# Designing a minibinder against ApaG

The target is the protein ApaG, and the site is a patch of β-strands with their adjoining loops.

Target sequence: MDEQWQELKGLSVQVSEVLYVPTLEAPEEKPHPFVYFVDIINDSDEQVTLHGRKWVVREHNGETTVLEGDGIVGQRPVLPPKDRYSYNSYHVLAGSGTACGAFYGVTDSGRRVFVAIPEFGMAVPDWV

Starting binder, 64 residues: NKKMLEYKLRILLENTDKNSDEYKYIKSLQRKLKRKGSLTRIEEAIVDIKYKQYLERREGIEVG

The predicted pose of the binder on its target:
């Protein structure tokens, strides 16, 4: 039953900004932090509770990192119909790359739903 | 939102070397928040993420 996730019409994600913020802490092997802003938009007639996420970060050098687990930055947002949830977070990379993924949730009627995170780029600036 | 930002900035300043450039930057944000009542969206995100990184060092919490 874990693989019976369905899309919910009206549930969408947009990534509104992606910023290179080199003053954030990062490990030596992945020294380039990127801050991103996410809007999860529930333009449906159903309430959705989000309880999980999966991120796929692909670096231009061919390395792929998968991040998945319960909650969204420690939260389980409840999105009523016609509402949204916005948050920010970051990824650290060894160089430039892209990210994509999905959020997972359940409607108040008990349906298991997911929403794709549109792919976005994370480019280390030329001056680095 | 303002009260949460004020709290995070206070915790960050208490846990940052007072002689560091990082301390000076965080202090400038605290002064701006006090003077203007708000920070820009980017400044808020920087405060939020620096606080998350502080929590990770203290507790080992993964974010993303």
């Amino acid at each position: 039953m874990d693989e019976q996730w369905q899309e919910l019409k009206g549930l969408s994600v947009q990534v509104s900004e992606v910023l290179y913020v080199p003053t954030l802490e990062a490990p030596e092997e992945k020294p380039h932090p990127f801050v991103y802003f996410v809007d999860i938009i529930n333009d449906s007639d159903e309430q959705v509770t989000l309880h999980g996420r999966k991120w796929v970060v692909r670096e231009h050098n061919g390395e792929t990192t998968v991040l998945e687990g319960d909650g969204i930055v420690g939260q389980r947002p409840v999105l009523p119909p016609k509402d949204r949830y916005s948050y920010n977070s970051y990824h650290v990379l060894a160089g430039s790359g892209t990210a994509c993924g999905a959020f997972y949730g359940v409607t108040d009627s008990g349906r298991r739903v997911f929403v794709a995170i549109p792919e976005f780029g994370m480019a280390v600036p030329d001056w680095v | 939102n303002k009260k949460m930002l004020e709290y995070k900035l206070r915790i960050l300043l208490e846990n940052t070397d007072k002689n560091s450039d990082e301390y000076k930057y965080i202090k400038s944000l605290q002064r701006k928040l006090k003077r203007k009542g708000s920070l820009t969206r980017i400044e808020e995100a920087i405060v939020d993420i620096k606080y998350k990184q502080y929590l990770e060092r203290r507790e080992g919490i993964e974010v993303g």

The binder's third helix lies across the target's hydrophobic Leu19, Val21, Leu24, Val35, Phe37 and Tyr90, with the target's acidic Glu17 and Glu25 at either end. All structures and binding outcomes here come from computation, and none has been measured. Each trial makes substitutions in the template, the best binder so far, and is compared with it.

1. What happens with leucine in place of Arg41 and glutamate in place of Gln53? In the third helix, Arg41 touches target Ser16, Glu17 and Phe37, and Gln53 meets target Leu24, Glu25 and Tyr90. The pair is predicted to diminish binding. No reliable pose emerges. Losing the salt bridge to Glu17 or placing an acid beside Glu25 could be responsible.

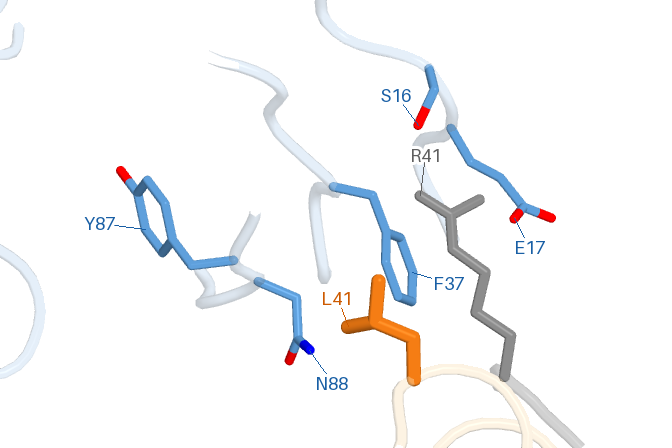
Leucine (orange) in place of Arg41 (gray), with target residues including Glu17 and Phe37 in blue. These views use one predicted model apiece and draw its polar contacts as dashes; the text counts only contacts that most of the models share.

2. How does tryptophan fare in place of Glu62, which grazes target Leu67 from the binder's tail? The modelled interface improves, and this becomes the template. Trp62 rests against target Arg53 and Leu67, though binder Val63 leaves target Tyr90. The broad ring probably buries more surface than glutamate can.

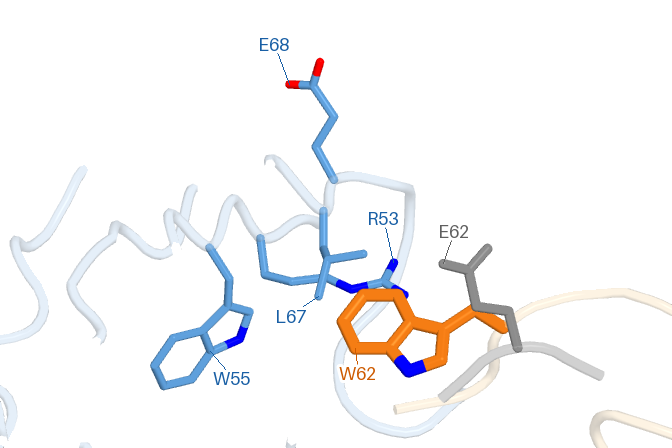
Tryptophan in place of Glu62, near target Arg53, Trp55 and Leu67.

3. What about valine in place of Ala45, which sits against target Phe37 and Asn88? Predicted binding is about the same, so alanine stays. Valine keeps Phe37 and trades Asn88 for target Val35, while binder Ile42 loses target Leu19. The extra bulk seems merely to redistribute the helix's packing.

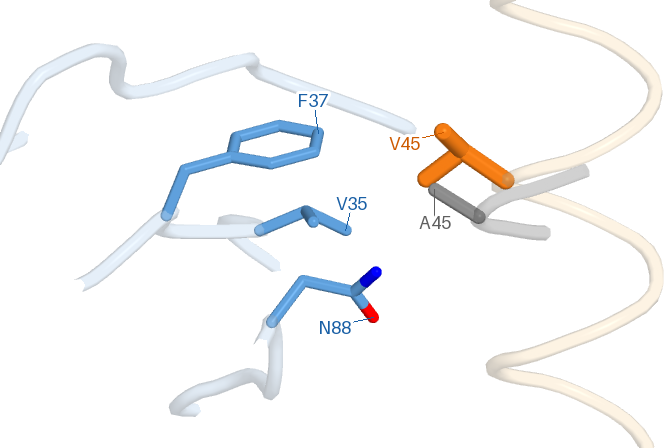
Valine in place of Ala45, with target Val35, Phe37 and Asn88.

4. Can phenylalanine serve in place of Arg41, which pairs with target Glu17 and leans on Phe37? It is expected to hurt, and its pose is uncertain. A ring might suit Phe37, but it cannot supply the charge that complements Glu17.

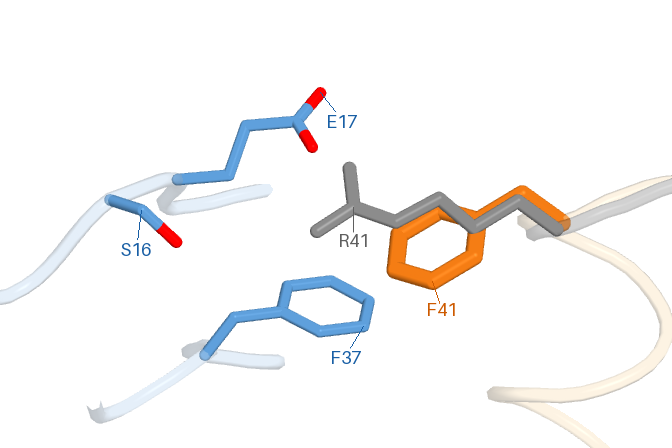
Phenylalanine in place of Arg41, overlaid on the template's pose by target Ser16, Glu17 and Phe37.

5. How does isoleucine do in place of Arg41, facing the same target Glu17 and Phe37? The result is a predicted loss. The binder cannot be placed with confidence, but the missing salt bridge is again a likely cause.

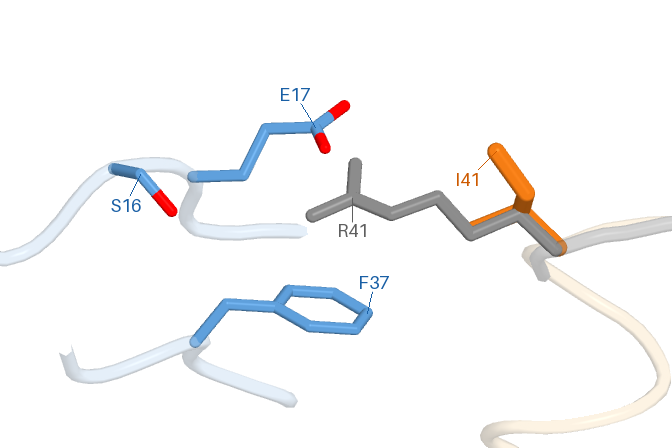
Isoleucine in place of Arg41, overlaid on the template's pose by target Ser16, Glu17 and Phe37.

6. What does arginine do in place of Ile49, which nestles mid-helix among target Leu24, Val35, Ser89 and Tyr90? It is predicted to diminish binding greatly. No dependable pose is found, but a long, charged side chain probably fits poorly in this largely hydrophobic centre, where it would have to shed its water.

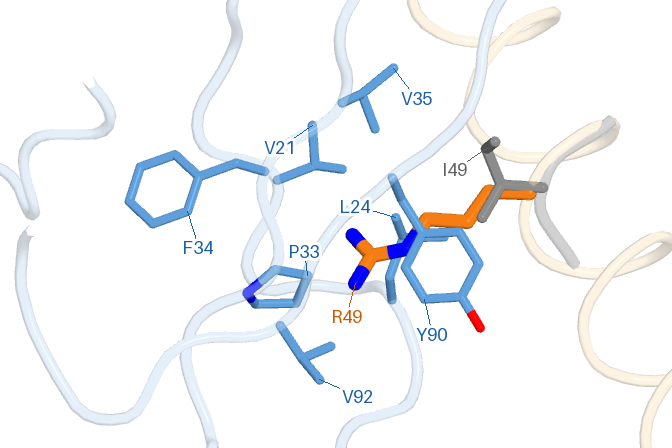
Arginine in place of Ile49, overlaid on the template's pose among target Leu24, Val35 and Tyr90.

7. What follows from asparagine in place of Glu22 and methionine in place of Gln53? Glu22, in the second helix, lies near the like-charged target Glu25, while Gln53 hydrogen-bonds to that residue's backbone and touches target Tyr90. The pair is predicted to boost binding, and both are kept. Asn22 only brushes Glu25, and Met53 lies against target Leu24, Glu25 and Tyr90. Less repulsion, better hydrophobic packing or both may account for it.

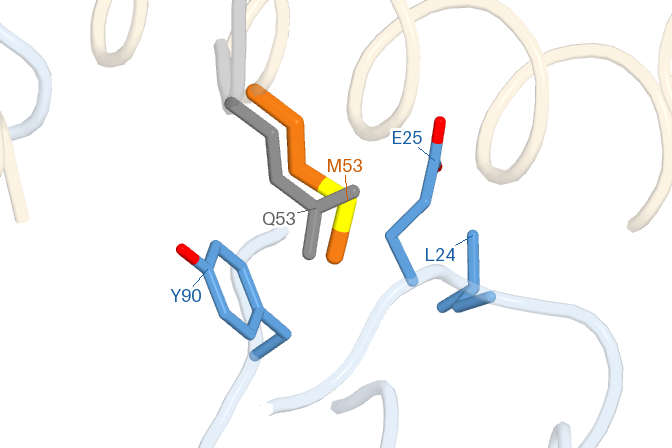
Methionine in place of Gln53, with target Leu24, Glu25 and Tyr90.

8. What if leucine alone goes in place of Arg41, the partner of target Glu17 and Phe37? The modelled interface deteriorates. Leucine retains Phe37, but the salt bridge disappears and binder Val63 leaves target Val73. Packing by itself appears insufficient here.

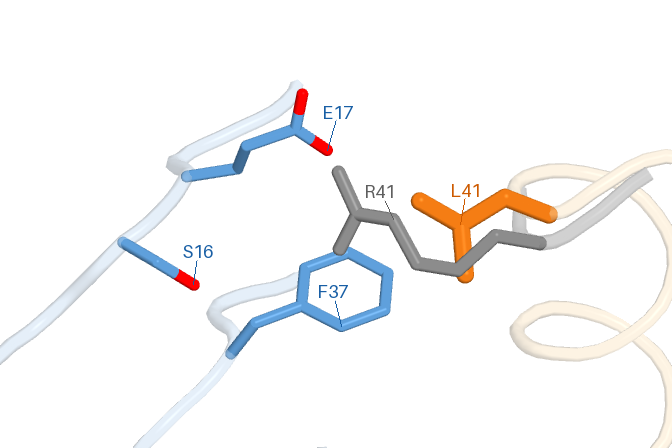
Leucine in place of Arg41, near target Ser16, Glu17 and Phe37.

9. How do valine in place of Lys52 and aspartate in place of Glu56 fare? Late in the third helix, Lys52 touches target Val73 and the Asn88 backbone, and Glu56 hydrogen-bonds to target Tyr90. Together they are expected to hurt. Asp56 keeps that bond, but Val52 hardly reaches Val73 or Tyr90. In the tail, Trp62 moves from target Leu67 to Glu25, Ala26 and Pro27, and Val63 loses Val73. Shorter reach at either substituted position may be the cause.

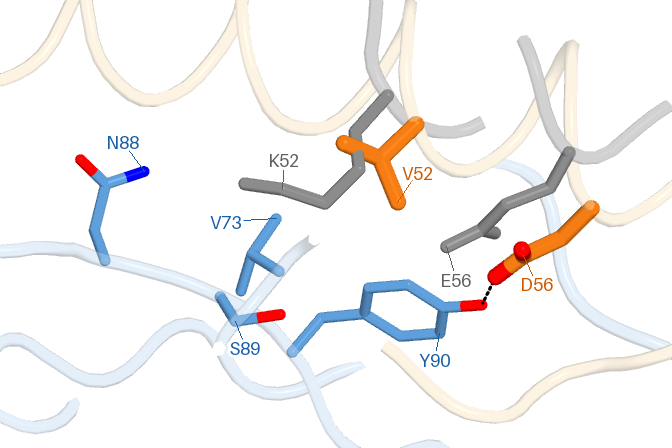
Valine in place of Lys52 and aspartate in place of Glu56, near target Val73, Asn88 and Tyr90.

10. What about glutamate in place of Asp48 and alanine in place of Glu56? The original residues hydrogen-bond to target Asn88 and Tyr90, respectively. The predicted loss is large, with no trustworthy pose. Alanine cannot make the Tyr90 bond and glutamate may overshoot Asn88, but their effects cannot be separated.

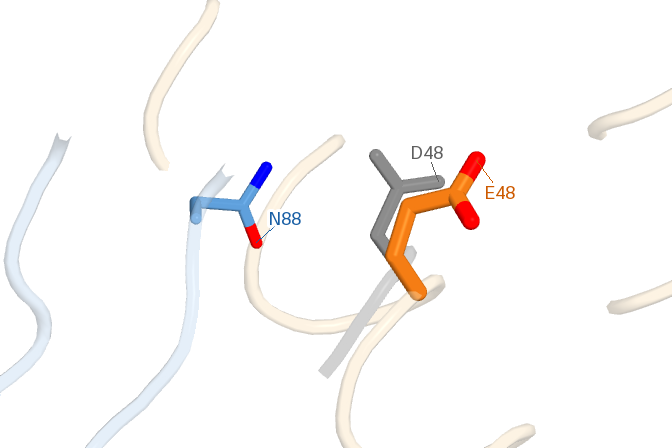
Glutamate in place of Asp48, beside target Asn88.

11. What does glutamate do in place of Arg41, next to target Glu17 and Phe37? It is predicted to diminish binding. Glu41 scarcely meets Phe37 and forms no salt bridge. Binder Lys50 gains a bond to target Thr23, while binder Asp48 loses target Asn88. Repulsion from Glu17 plausibly contributes to the result.

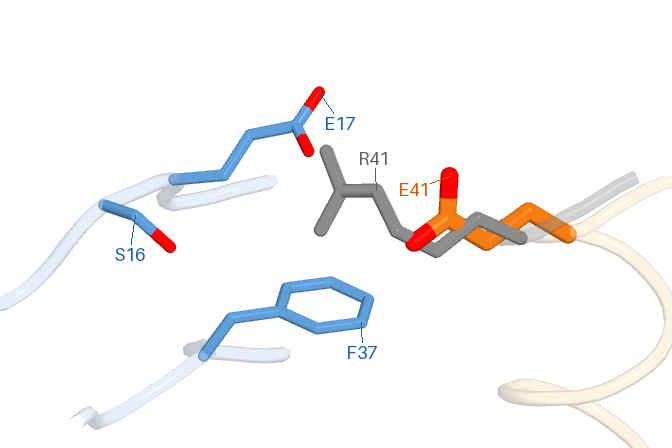
Glutamate in place of Arg41, near target Ser16, Glu17 and Phe37.

12. How does glutamine fare in place of the terminal Gly64, whose backbone hydrogen-bonds to target Ser89? It brings a predicted gain and joins the template. Gln64 lies against target Leu67, Tyr90 and His91, and bonds to the target's Val92 backbone and, through its own backbone, Tyr36. This probably anchors the tail, outweighing the bonds that binder Asp48 and Lys52 lose with target Asn88.

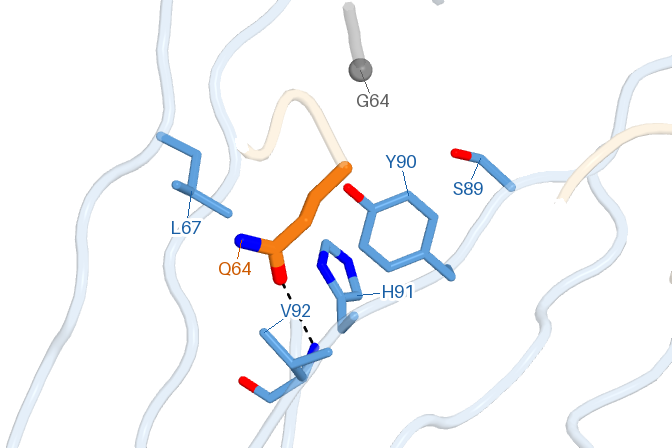
Glutamine in place of Gly64, with the earlier binder overlaid on the new pose, near target Leu67, Tyr90, His91 and Val92.

13. What comes of arginine in place of Lys50 and histidine in place of Arg57? From the third helix, Lys50 touches target Leu24 and the Thr23 backbone, and Arg57 forms a salt bridge with target Glu25. The modelled interface deteriorates sharply. Arg50 still reaches Thr23 and Leu24, whereas His57 only skims Glu25. The lost bridge is a plausible cause, though neither substitution is tested alone.

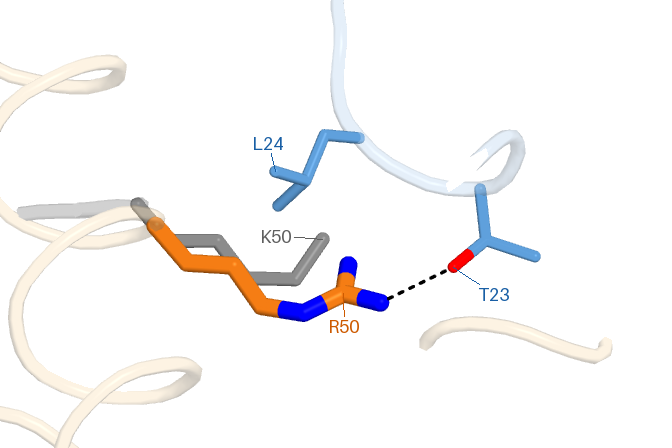
Arginine in place of Lys50, with target Thr23 and Leu24.

14. What happens with leucine in place of Ile42, which rests on target Leu19 early in the third helix? It is expected to hurt considerably. Leucine still touches Leu19, binder Gln64 gains a bond to target His91, and binder Lys52 loses one to target Ser89. These contacts do not explain so large an effect.

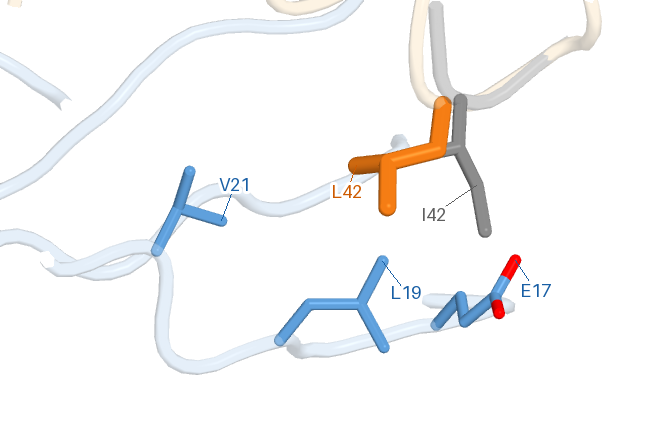
Leucine in place of Ile42, near target Glu17, Leu19 and Val21.

15. How does the tail respond to lysine in place of Trp62 and isoleucine in place of Val63? Trp62 now lies on target Glu25, Ala26, Pro27 and Tyr90, and Val63's backbone bonds to target Arg53 and Tyr90. Predicted binding is essentially unchanged, and neither is kept. Lys62's backbone bonds to Arg53, Ile63 engages target Val73, and binder Asp48 and Lys52 regain target Asn88. These contacts may offset the missing ring.

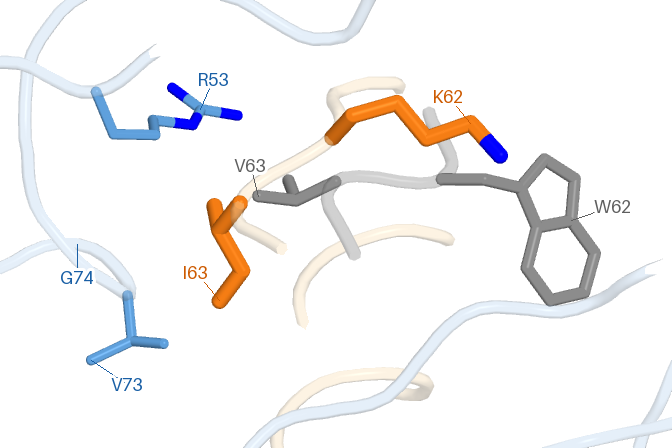
Lysine in place of Trp62 and isoleucine in place of Val63, with the earlier binder overlaid on the new pose, near target Arg53 and Val73.

16. What about glutamate in place of the binder's Tyr25, a second-helix residue with no lasting target contact? It is predicted to boost binding greatly and enters the template. The glutamate hydrogen-bonds to and rests against target Thr23, while binder Asn22 now touches Thr23 and bonds to target Glu25. Binder Met53 and Trp62 lose target Glu25, but engaging the second helix with this loop apparently matters more.

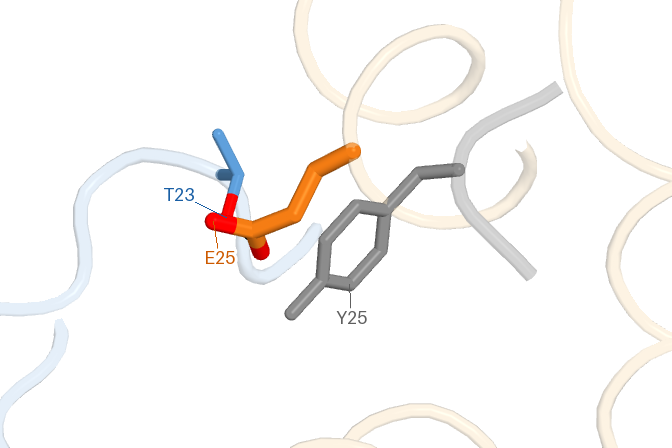
Glutamate in place of binder Tyr25, beside target Thr23.

17. What if lysine alone goes in place of Trp62, which covers target Pro27 and Tyr90? A large predicted loss follows. Lys62 offers only a backbone bond to target Arg53, and binder Asn22, Glu25 and Lys50 each lose a contact with target Thr23. The ring seems valuable here. In trial 15, Ile63 or the different template may have softened its removal.

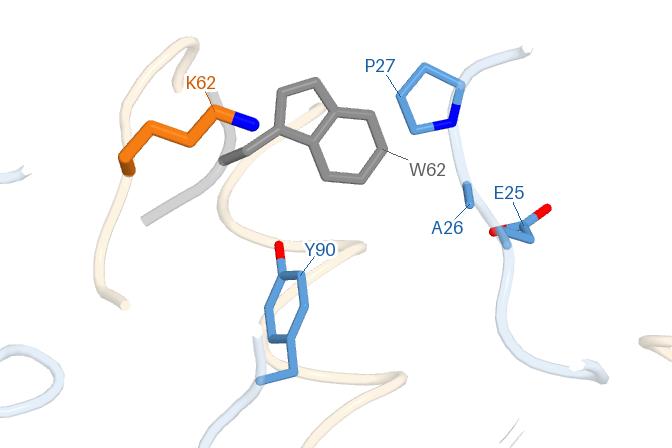
Lysine in place of Trp62, with target Glu25, Ala26, Pro27 and Tyr90.

18. How does methionine do in place of Gln64, which touches target Leu67 and Tyr90 and hydrogen-bonds to Tyr36, His91 and Val92? The modelled interface deteriorates markedly. Methionine rests against Leu67 and His91 but makes none of those bonds, and binder Lys52 slips off target Val73 and Tyr90. Since the two side chains are similar in size, glutamine's amide is probably what counts.

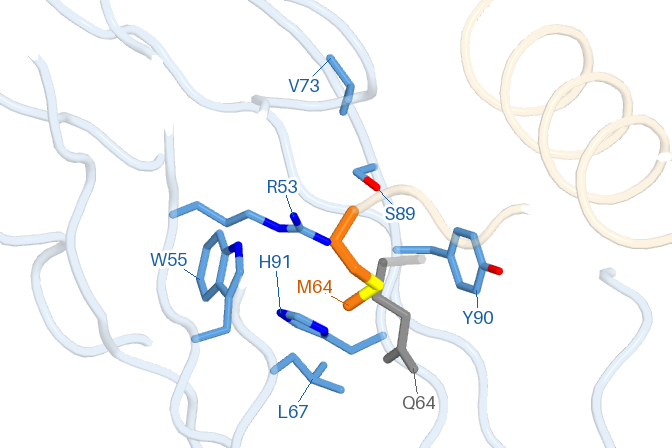
Methionine in place of Gln64, near target Leu67, Tyr90 and His91.

The best design is the template from trial 16, which carries Asn22, Glu25, Met53, Trp62 and Gln64. It is predicted to bind far better than the starting binder, and its interface is modelled with confidence.

Final sequence: NKKMLEYKLRILLENTDKNSDNYKEIKSLQRKLKRKGSLTRIEEAIVDIKYKMYLERREGIWVQ

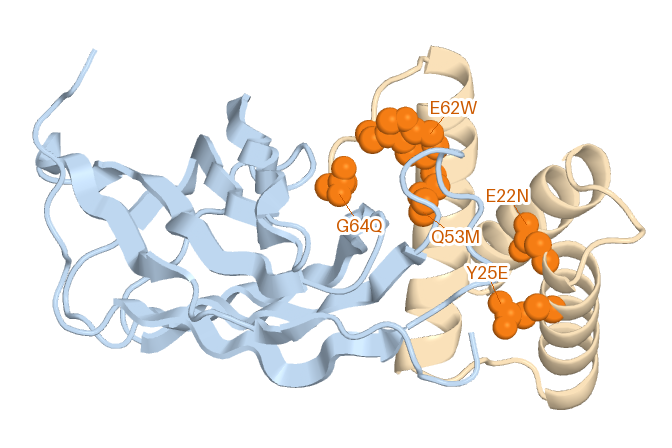
The final complex, with the target pale blue, the binder pale orange and the substituted side chains as orange spheres.

Against ApaG, the predictions favor a helix with a hydrophobic face, made of binder Ile42, Ala45, Ile46, Ile49 and Met53, covering the target from Leu19 and Phe37 to Leu24 and Tyr90. Valine is tolerated at 45, but arginine at 49 and even leucine at 42 are strongly disfavored.

Around that face, they favor matched polar partners. Binder Arg41, opposite target Glu17, outperforms every hydrophobic or acidic replacement tried. Binder Glu25 against target Thr23 gives the largest predicted gain. Paired substitutions suggest, less firmly, keeping a neutral residue at 22 and methionine at 53, and avoiding shorter side chains in place of Lys52, Glu56 and Arg57.

In the tail, the predictions favor an aromatic Trp62 on target Pro27 and Tyr90, and a hydrogen-bonding Gln64 beside target His91 and Val92, where a purely hydrophobic side chain is expected to fall short.